The target was an acyl-ACP thioesterase N-terminal hotdog domain-containing protein from Acidobacteriota, possibly a single domain of it.

Target sequence: MKFSHSFRVSAEDIDTQGHVNNVAYVRWIQDVAVAHWFSATTETTREKYVWMVTRHEIDYKKQAFETEEIIVKTWVGEPTRISWERFTEIRRGEDLLVKARSVWCLIDRETLKPTRISKEMKELF

The site spanned helices, neighbouring strands and loops, and mixed hydrophobic with charged side chains. The binder was a 115-residue nanobody, numbered sequentially rather than by an antibody scheme.

Starting binder sequence: QLQLVESGGGLVQAGGSMRLSCAASRNTTNYWVGWHRQAPGKQRELVAKIYSRLPFYADSVKGRFTISRDNTKNTVYLQMNSLKVEDTAVYYCAATDVILGRTYWGQGTQVTVSS

Predicted starting complex, target first:
């Protein structure tokens, strides 16, 4: 299931060359993943588990500028035993600005080690 | 230890507007920061929360309330418009650490909407 959020680009996102800083896109990719996890889970679940990103693959297709309205869409791909791939697209209207693939590892907060993604957890997204 | 201080509450007539502020003792970049309210005899309920630039609202306040943040002041605001008597409550700021899962609470500020 896809999860999405829209907002306008603000001045704090802009680098000295007048377009969105590439690091800002990485932050948006993380933020939407965190929001998606929170939207699908309870506080009890989040007290037991945290995700740690192990990889981002990011294609910067087109630039974005201050005041532009963008939408960030994210969804999950195929899980492994302890990891789950996530896809993110950042768009301005129909224009694809950024395309990303991320790999997240599920961590048990008590042991601080990778833990199995349960069948129930696979149904959350 | 994260500390949260609410301000801006008080008495307002129905139909009026009010802005609440929640000042944090340190950077809250990795927190959901938001507002819960508790009317007399009722359970505390979520009003609005924000993570990064991603706001979320209870259905009862959508279109009337706006949550925002100023990262330079470590402050989150709740702009409340078109206030109704049923919005009368103690409003508590809450911040939930997205890494640790721990929630920190302010002491609350009273909002009273008179008819």
């Amino acid at each position: 299931m896809k999860f999405s959020h829209s907002f306008r680009v603000s001045a704090e996102d802009i680098d000295t060359q007048g377009h969105v800083n590439n690091v800002a896109y990485v932050r948006w990719i993380q933020d939407v993943a965190v929001a998606h996890w929170f939207s699908a889970t309870t506080e009890t679940t989040r007290e037991k588990y945290v995700w740690m990103v192990t990889r981002h693959e990011i294609d910067y297709k087109k630039q974005a500028f201050e005041t532009e309205e963008i939408i960030v869409k994210t969804w999950v791909g195929e899980p492994t035993r302890i990891s789950w791939e996530r896809f993110t697209e950042i768009r301005r209207g129909e224009d694809l600005l950024v395309k990303a693939r991320s790999v997240w590892c599920l961590i048990d907060r008590e042991t601080l080690k990778p833990t199995r993604i349960s069948k129930e957890m696979k149904e959350l997204f | 230890q994260l500390q949260l201080v609410e301000s801006g509450g008080g008495l307002v007539q129905a139909g009026g507007s009010m802005r609440l502020s929640c000042a944090a003792s340190r950077n809250t970049t990795n927190y959901w920061v938001g507002w819960h309210r508790q009317a007399p005899g009722k359970q505390r309920e979520l009003v609005a929360k924000i993570y990064s630039r991603l706001p979320f609202y209870a259905d009862s306040v959508k279109g009337r309330f706006t949550i925002s943040r100023d990262n330079t002041k470590n402050t989150v605001y709740l702009q409340m418009n078109s206030l109704k008597v049923e919005d009368t409550a103690v409003y508590y700021c809450a911040a939930t650490d997205v890494i640790l899962g721990r929630t920190y609470w302010g002491q609350g500020t009273q909002v009273t909407v008179s008819s």

All structures were modelled, and all effects on binding were predicted from those models rather than measured.

## Variant 1: I99F

The I99F variant's predicted affinity rose above that of the starting design. The start could not be placed reliably on the target, whereas the variant settled into a pose with a backbone hydrogen bond between Phe99, in CDR3, and target Arg109. The larger ring may have helped seat the loop, although a backbone bond alone did not explain the preference. I99F was carried forward.

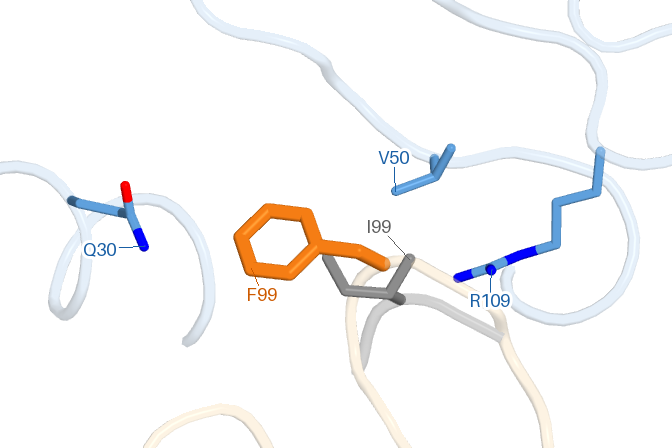
I99F with target Gln30, Val50 and Arg109, coloured as in all close-ups: old side chain gray, new one orange and target residues blue. The close-ups each come from a single predicted structure, whose polar contacts are dashed; a bond that most other predictions lack is treated as absent in the text.

## Variant 2: P55K

Binding-wise, the P55K variant was predicted to be impaired. In CDR2, Pro55 had only grazed target His5, while Lys55 made a backbone hydrogen bond to it. However, binder Arg53 lost its own backbone bond to that histidine, and binder Leu54 left target Ala35. These losses may have outweighed the gains elsewhere, and the running best kept proline.

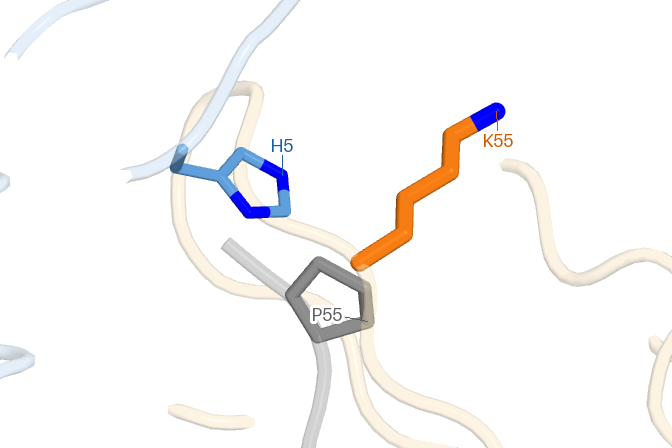
P55K beside target His5.

## Variant 3: L54G+F56E

For L54G+F56E, the computed verdict was strongly detrimental. In CDR2, Leu54 had rested against target His5, Asp31 and Ala35, and Phe56 against target Ala35, Phe38 and Ser39. The variant had no dependable pose. Removing one hydrophobic side chain and charging another probably undid this packing, but their effects could not be separated.

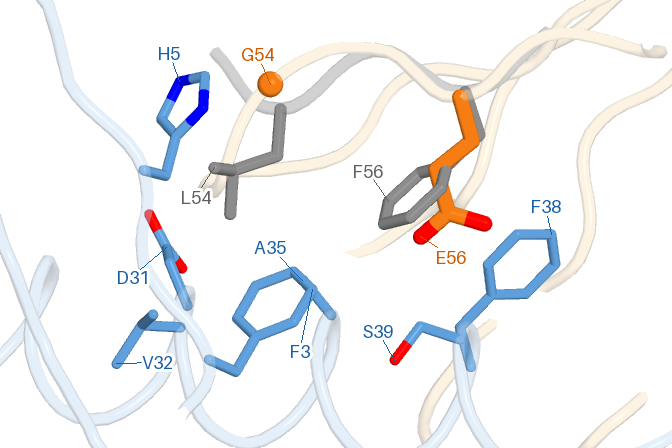
L54G+F56E laid onto the earlier pose, with target His5, Asp31, Ala35, Phe38 and Ser39.

## Variant 4: W32F+G101N

In the model, W32F+G101N appeared to leave the nanobody better at binding. In CDR1, Phe32 kept tryptophan's contacts with target Ala35 and Phe38 but gave up Val34. In CDR3, Gly101 had scarcely reached target Arg109, whereas Asn101 lay against target Arg46 and hydrogen-bonded to it, as an amide readily can. Either mutation could have supplied the benefit, and both were carried forward.

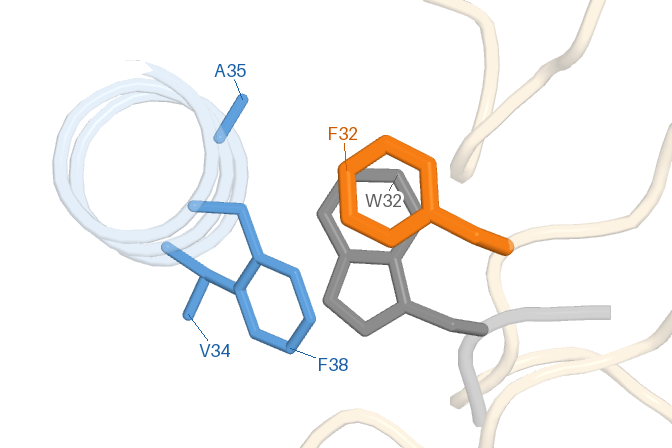
W32F with target Val34, Ala35 and Phe38.

## Variant 5: L54S+F99Y

The L54S+F99Y variant was predicted to bind less tightly than the running best. Binder Leu54 had touched target His5 and Phe7, but Ser54 reached only the histidine. Binder Tyr99 preserved the backbone bond to target Arg109. Lost hydrophobic contact was a plausible cause, though a cost from tyrosine could not be excluded.

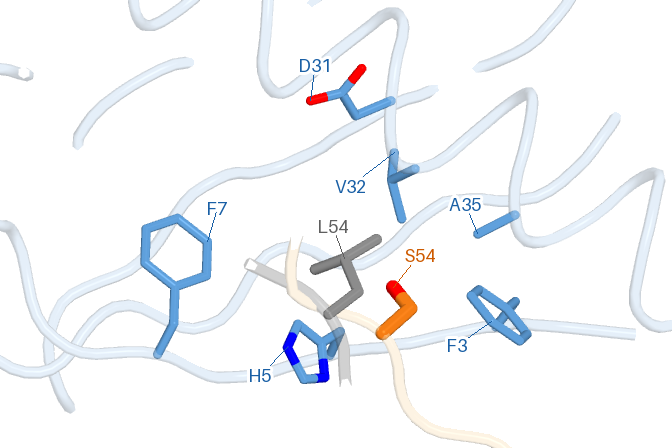
L54S with target Phe3, His5, Phe7, Asp31, Val32 and Ala35.

## Variant 6: Y51T+F99W

When it came to Y51T+F99W, modelled binding got much worse. Tyr51, in CDR2, had hydrogen-bonded to target Asp31 and packed against it and Val34, while binder Phe99 had made the backbone bond to target Arg109. No reliable pose remained, so the contacts could not show whether the short threonine, the bulky tryptophan or both were responsible.

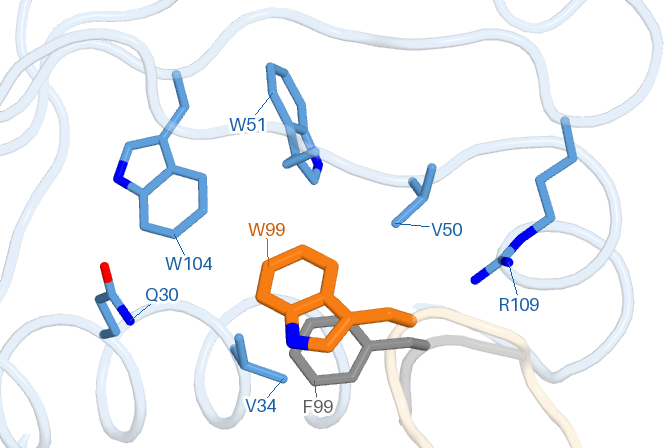
F99W with target Gln30, Val34, Val50, Trp51, Trp104 and Arg109.

## Variant 7: Y51V

The Y51V variant's predicted affinity sank far below the running best. Binder Val51 lost tyrosine's hold on target Asp31 and lay against target Val34, Ala35 and Phe38. The pose shifted, and binder Ser52 also lost its hydrogen bond to that aspartate. A short side chain branched next to the backbone seemed unable to hold CDR2 in position on the helix.

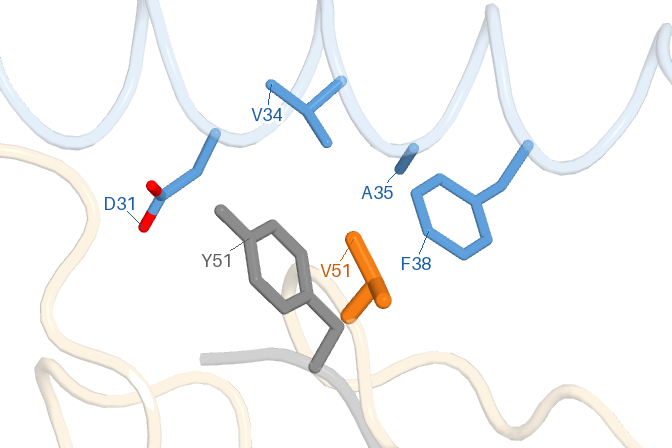
Y51V with target Asp31, Val34, Ala35 and Phe38.

## Variant 8: Y51G+L100T

Binding-wise, Y51G+L100T was severely impaired in the prediction, and the variant could not be placed with confidence. Glycine removed the side chain that had covered target Asp31 and Val34, while Leu100, in CDR3, had only brushed target Arg109. That made Y51G the likelier cause, although it was not tested alone.

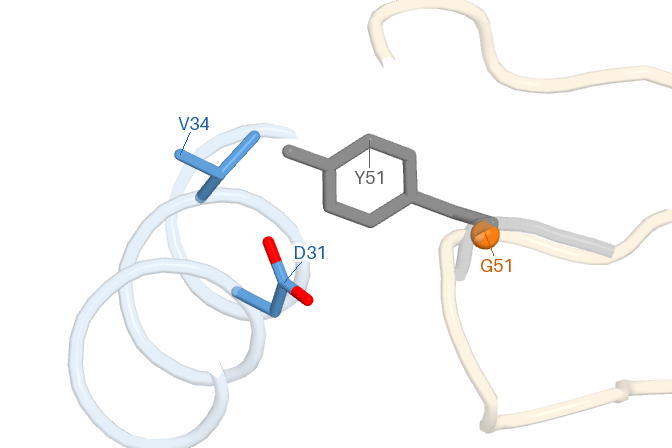
Y51G laid onto the earlier pose, with target Asp31 and Val34.

## Variant 9: F32L

The computed verdict on F32L was detrimental. Binder Leu32 still met target Phe38 but lost the ring's contact with target Ala35. Elsewhere, binder Tyr51 lost its hydrogen bond to target Asp31, and binder Lys49 approached the likewise positive target Arg46. A flat ring probably spanned this helix surface better than a branched chain.

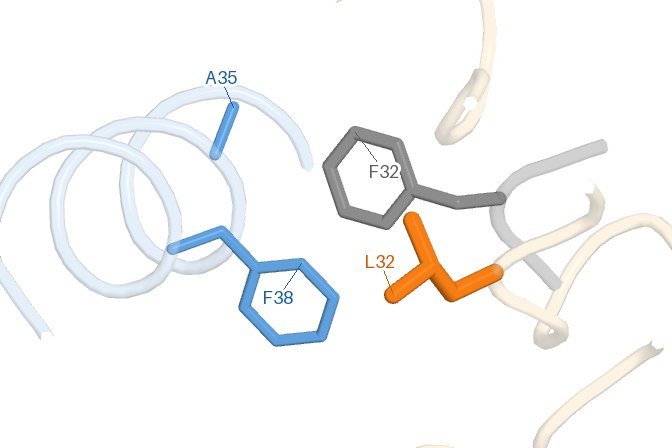
F32L with target Ala35 and Phe38.

## Variant 10: F56M

In the model, F56M appeared to leave the nanobody worse at binding. Binder Phe56 had been lying against target Phe3 and His5, whereas Met56 found no lasting contact. Methionine is hydrophobic but flexible, so these two target rings seemed to favor a rigid aromatic partner.

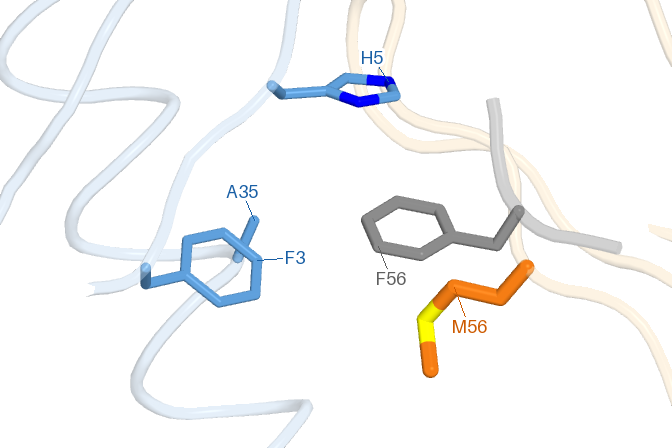
F56M with target Phe3, His5 and Ala35.

## Variant 11: L100W+N101T

The L100W+N101T variant was predicted to bind about as tightly as the running best. Binder Trp100, like leucine, hardly met target Arg109. Binder Thr101 stayed against target Arg46 without asparagine's hydrogen bond. Either that bond mattered little, or new packing, such as binder Phe99 against target Val50, compensated. Neither mutation was kept.

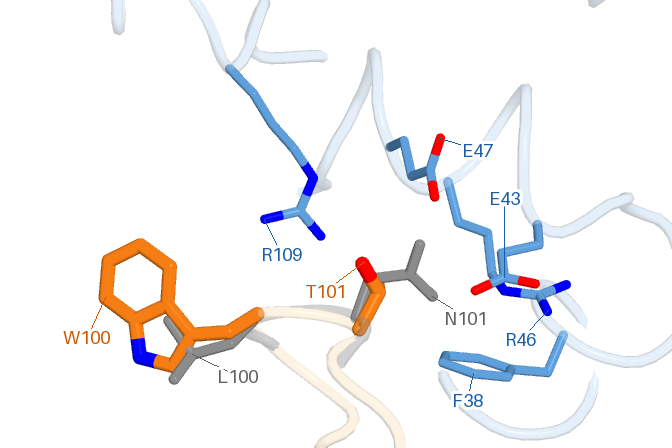
L100W+N101T with target Phe38, Glu43, Arg46, Glu47 and Arg109.

## Variant 12: L54T

With L54T, modelled binding got worse. Binder Thr54 hydrogen-bonded to target His5 and touched target Ala35, but lacked leucine's contact with target Phe7. Binder Phe56 also came away from target Phe3. A new polar bond apparently did not repay the lost hydrophobic packing along the strand.

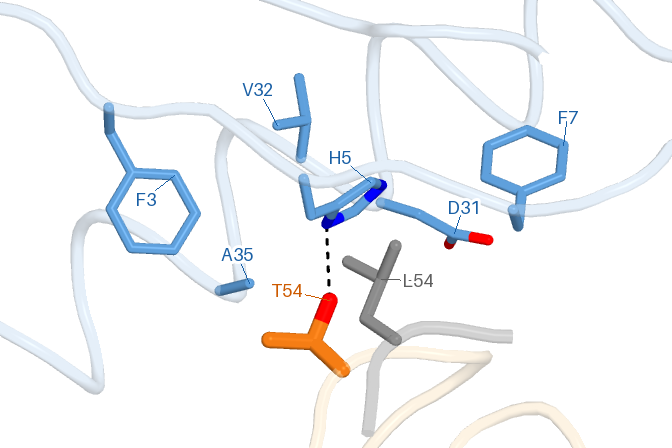
L54T with target Phe3, His5, Phe7, Asp31, Val32 and Ala35.

## Variant 13: N101F

The N101F variant's predicted affinity fell far below the running best. Binder Phe101 touched target Glu43, Arg46, Glu47 and Arg109, but could not replace asparagine's hydrogen bond. All these neighbours were charged, and covering them with a nonpolar ring probably cost them favorable contact with water. Binder Lys49 also drew near target Arg46, a possible repulsion.

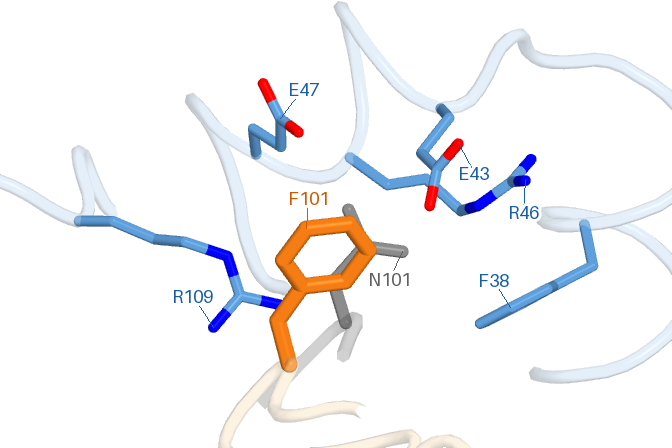
N101F with target Phe38, Glu43, Arg46, Glu47 and Arg109.

## Variant 14: N101R

For N101R, the computed verdict was strongly detrimental. Binder Arg101 exchanged asparagine's contacts with target Arg46 for a hydrogen bond to the backbone of target Glu47 and packing against that residue and target Arg109. This brought two positive charges together, suggesting that polarity was not enough when length and charge fitted poorly.

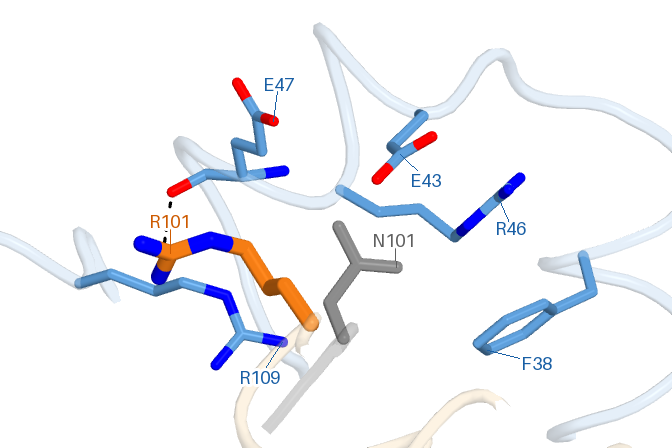
N101R with target Phe38, Glu43, Arg46, Glu47 and Arg109.

## Variant 15: F32V

In the model, F32V appeared to leave the nanobody much worse at binding. Binder Val32 retained target Phe38 and lost target Ala35, just as leucine had. The larger penalty was consistent with the still smaller valine leaving more of the helix uncovered.

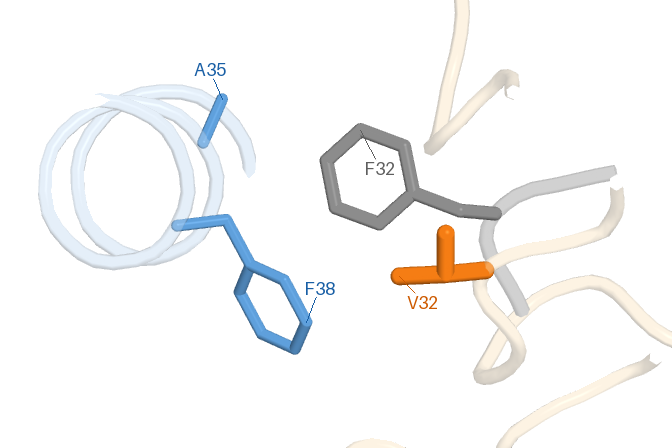
F32V with target Ala35 and Phe38.

## Variant 16: Y51L

The Y51L variant was predicted to bind more tightly than the running best. Binder Leu51 kept the packing against target Asp31 and Val34 without tyrosine's hydrogen bond. Nearby, binder Leu54 gained target Asp31 and Val32, and binder Phe56 gained target Ala35. Leucine probably offered the reach that valine lacked while letting CDR2 settle closer than tyrosine did. Y51L was carried forward.

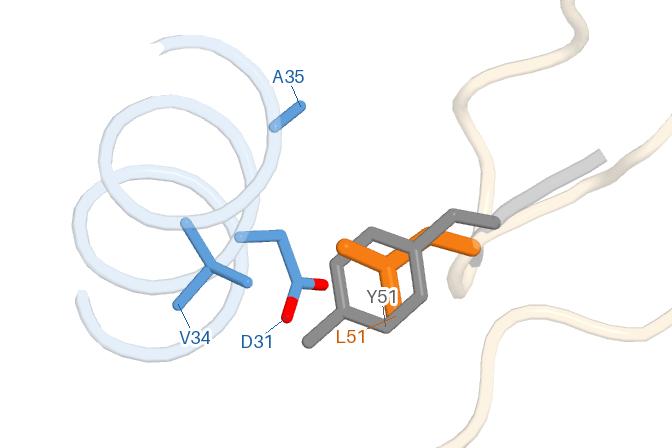
Y51L with target Asp31, Val34 and Ala35.

## Variant 17: N30W+L54N

When it came to N30W+L54N, modelled binding got much worse, and no trustworthy pose emerged. Asn30, in CDR1, had hydrogen-bonded to target Arg27, and binder Leu54 had nestled among target His5, Phe7, Asp31 and Val32. Bulk at the polar contact and polarity at the packed one could each have done harm.

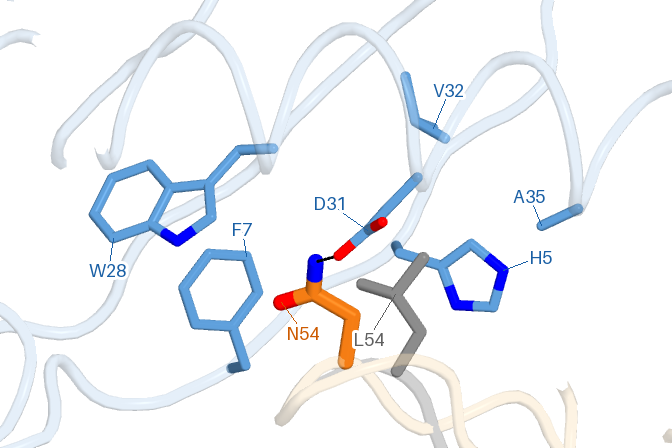
L54N with target His5, Phe7, Trp28, Asp31, Val32 and Ala35.

## Variant 18: P55K

The P55K variant's predicted affinity this time rose above the running best. As before, a backbone hydrogen bond to target His5 replaced proline's glancing contact, but now no other contacts were lost. Unlike proline, lysine has a backbone NH and allows more conformations, which may have helped once W32F, G101N and Y51L were present. P55K was carried forward.

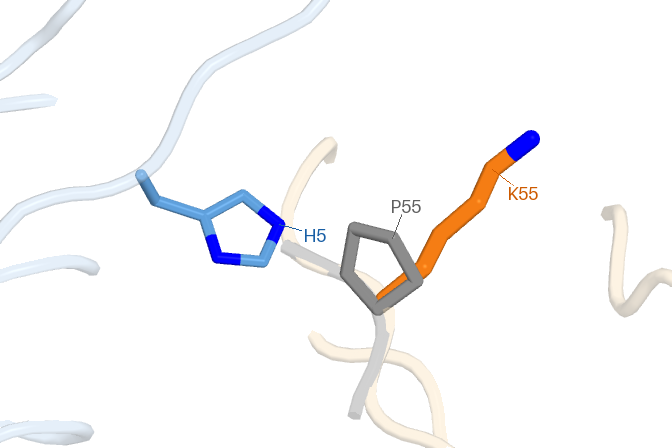
P55K beside target His5.

## Variant 19: L100I

Binding-wise, the L100I variant was essentially unchanged in the prediction. Binder Leu100 by now made a backbone hydrogen bond to target Arg109, and Ile100 preserved it, as might be expected of a main-chain contact. Binder Leu54 lost target Val32 without evident cost. The mutation was not kept.

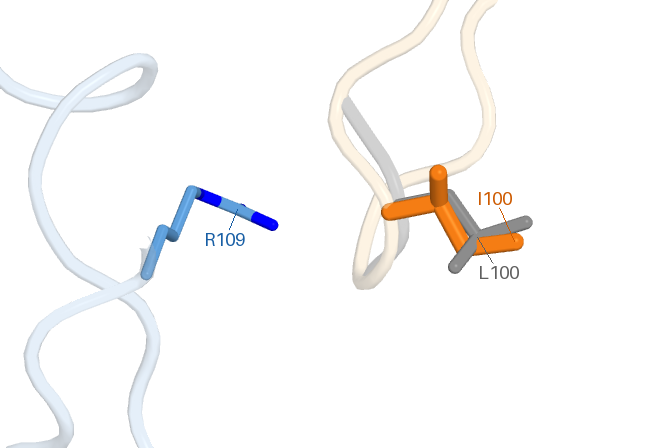
L100I beside target Arg109.

## What the predictions favored

The best design was variant 18, which carried W32F+Y51L+P55K+I99F+G101N and was predicted to bind far better than the start, with a confidently modelled interface.

Final binder sequence: QLQLVESGGGLVQAGGSMRLSCAASRNTTNYFVGWHRQAPGKQRELVAKILSRLKFYADSVKGRFTISRDNTKNTVYLQMNSLKVEDTAVYYCAATDVFLNRTYWGQGTQVTVSS

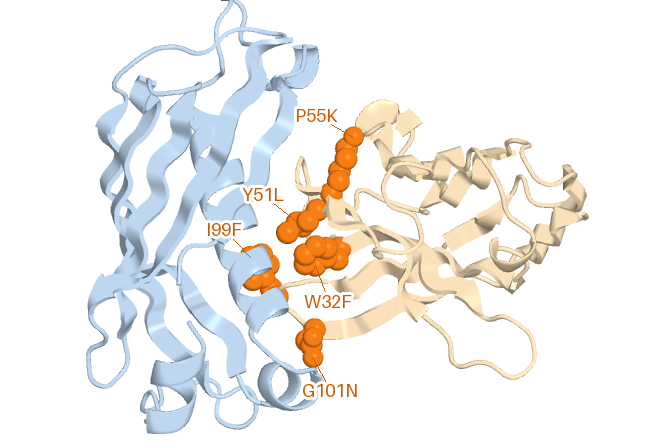
The final complex, with the target pale blue, the binder pale orange and side chains that differ from the start as orange spheres.

The predictions favored well-fitted hydrophobic side chains on the binder: phenylalanine at 32 against target Ala35 and Phe38, leucine at 51 against target Asp31 and Val34, leucine at 54 between strand and helix, phenylalanine at 56 against target Phe3 and His5, and phenylalanine at 99 against target Gln30 and Val34. Binder Thr96 and Val98 added packing on target Phe38.

Polar contacts surrounded this core. Binder Asn101 ended up against target Arg46 and hydrogen-bonded to target Glu43, in a charged patch that seemed to suit a small, neutral, polar residue. Binder Asn30 and Ser52 bonded to target Arg27 and Asp31 respectively, and binder Arg53 formed salt bridges with target Glu12 and Asp13, though none of these three was mutated alone. Binder position 100 appeared tolerant, while lysine at 55 helped only in the later background.

The predictions argued against shrinking binder position 32 below phenylalanine, placing very short side chains at 51, making 54 small or polar, removing the ring at 56, and putting a bulky nonpolar or long positive side chain at 101.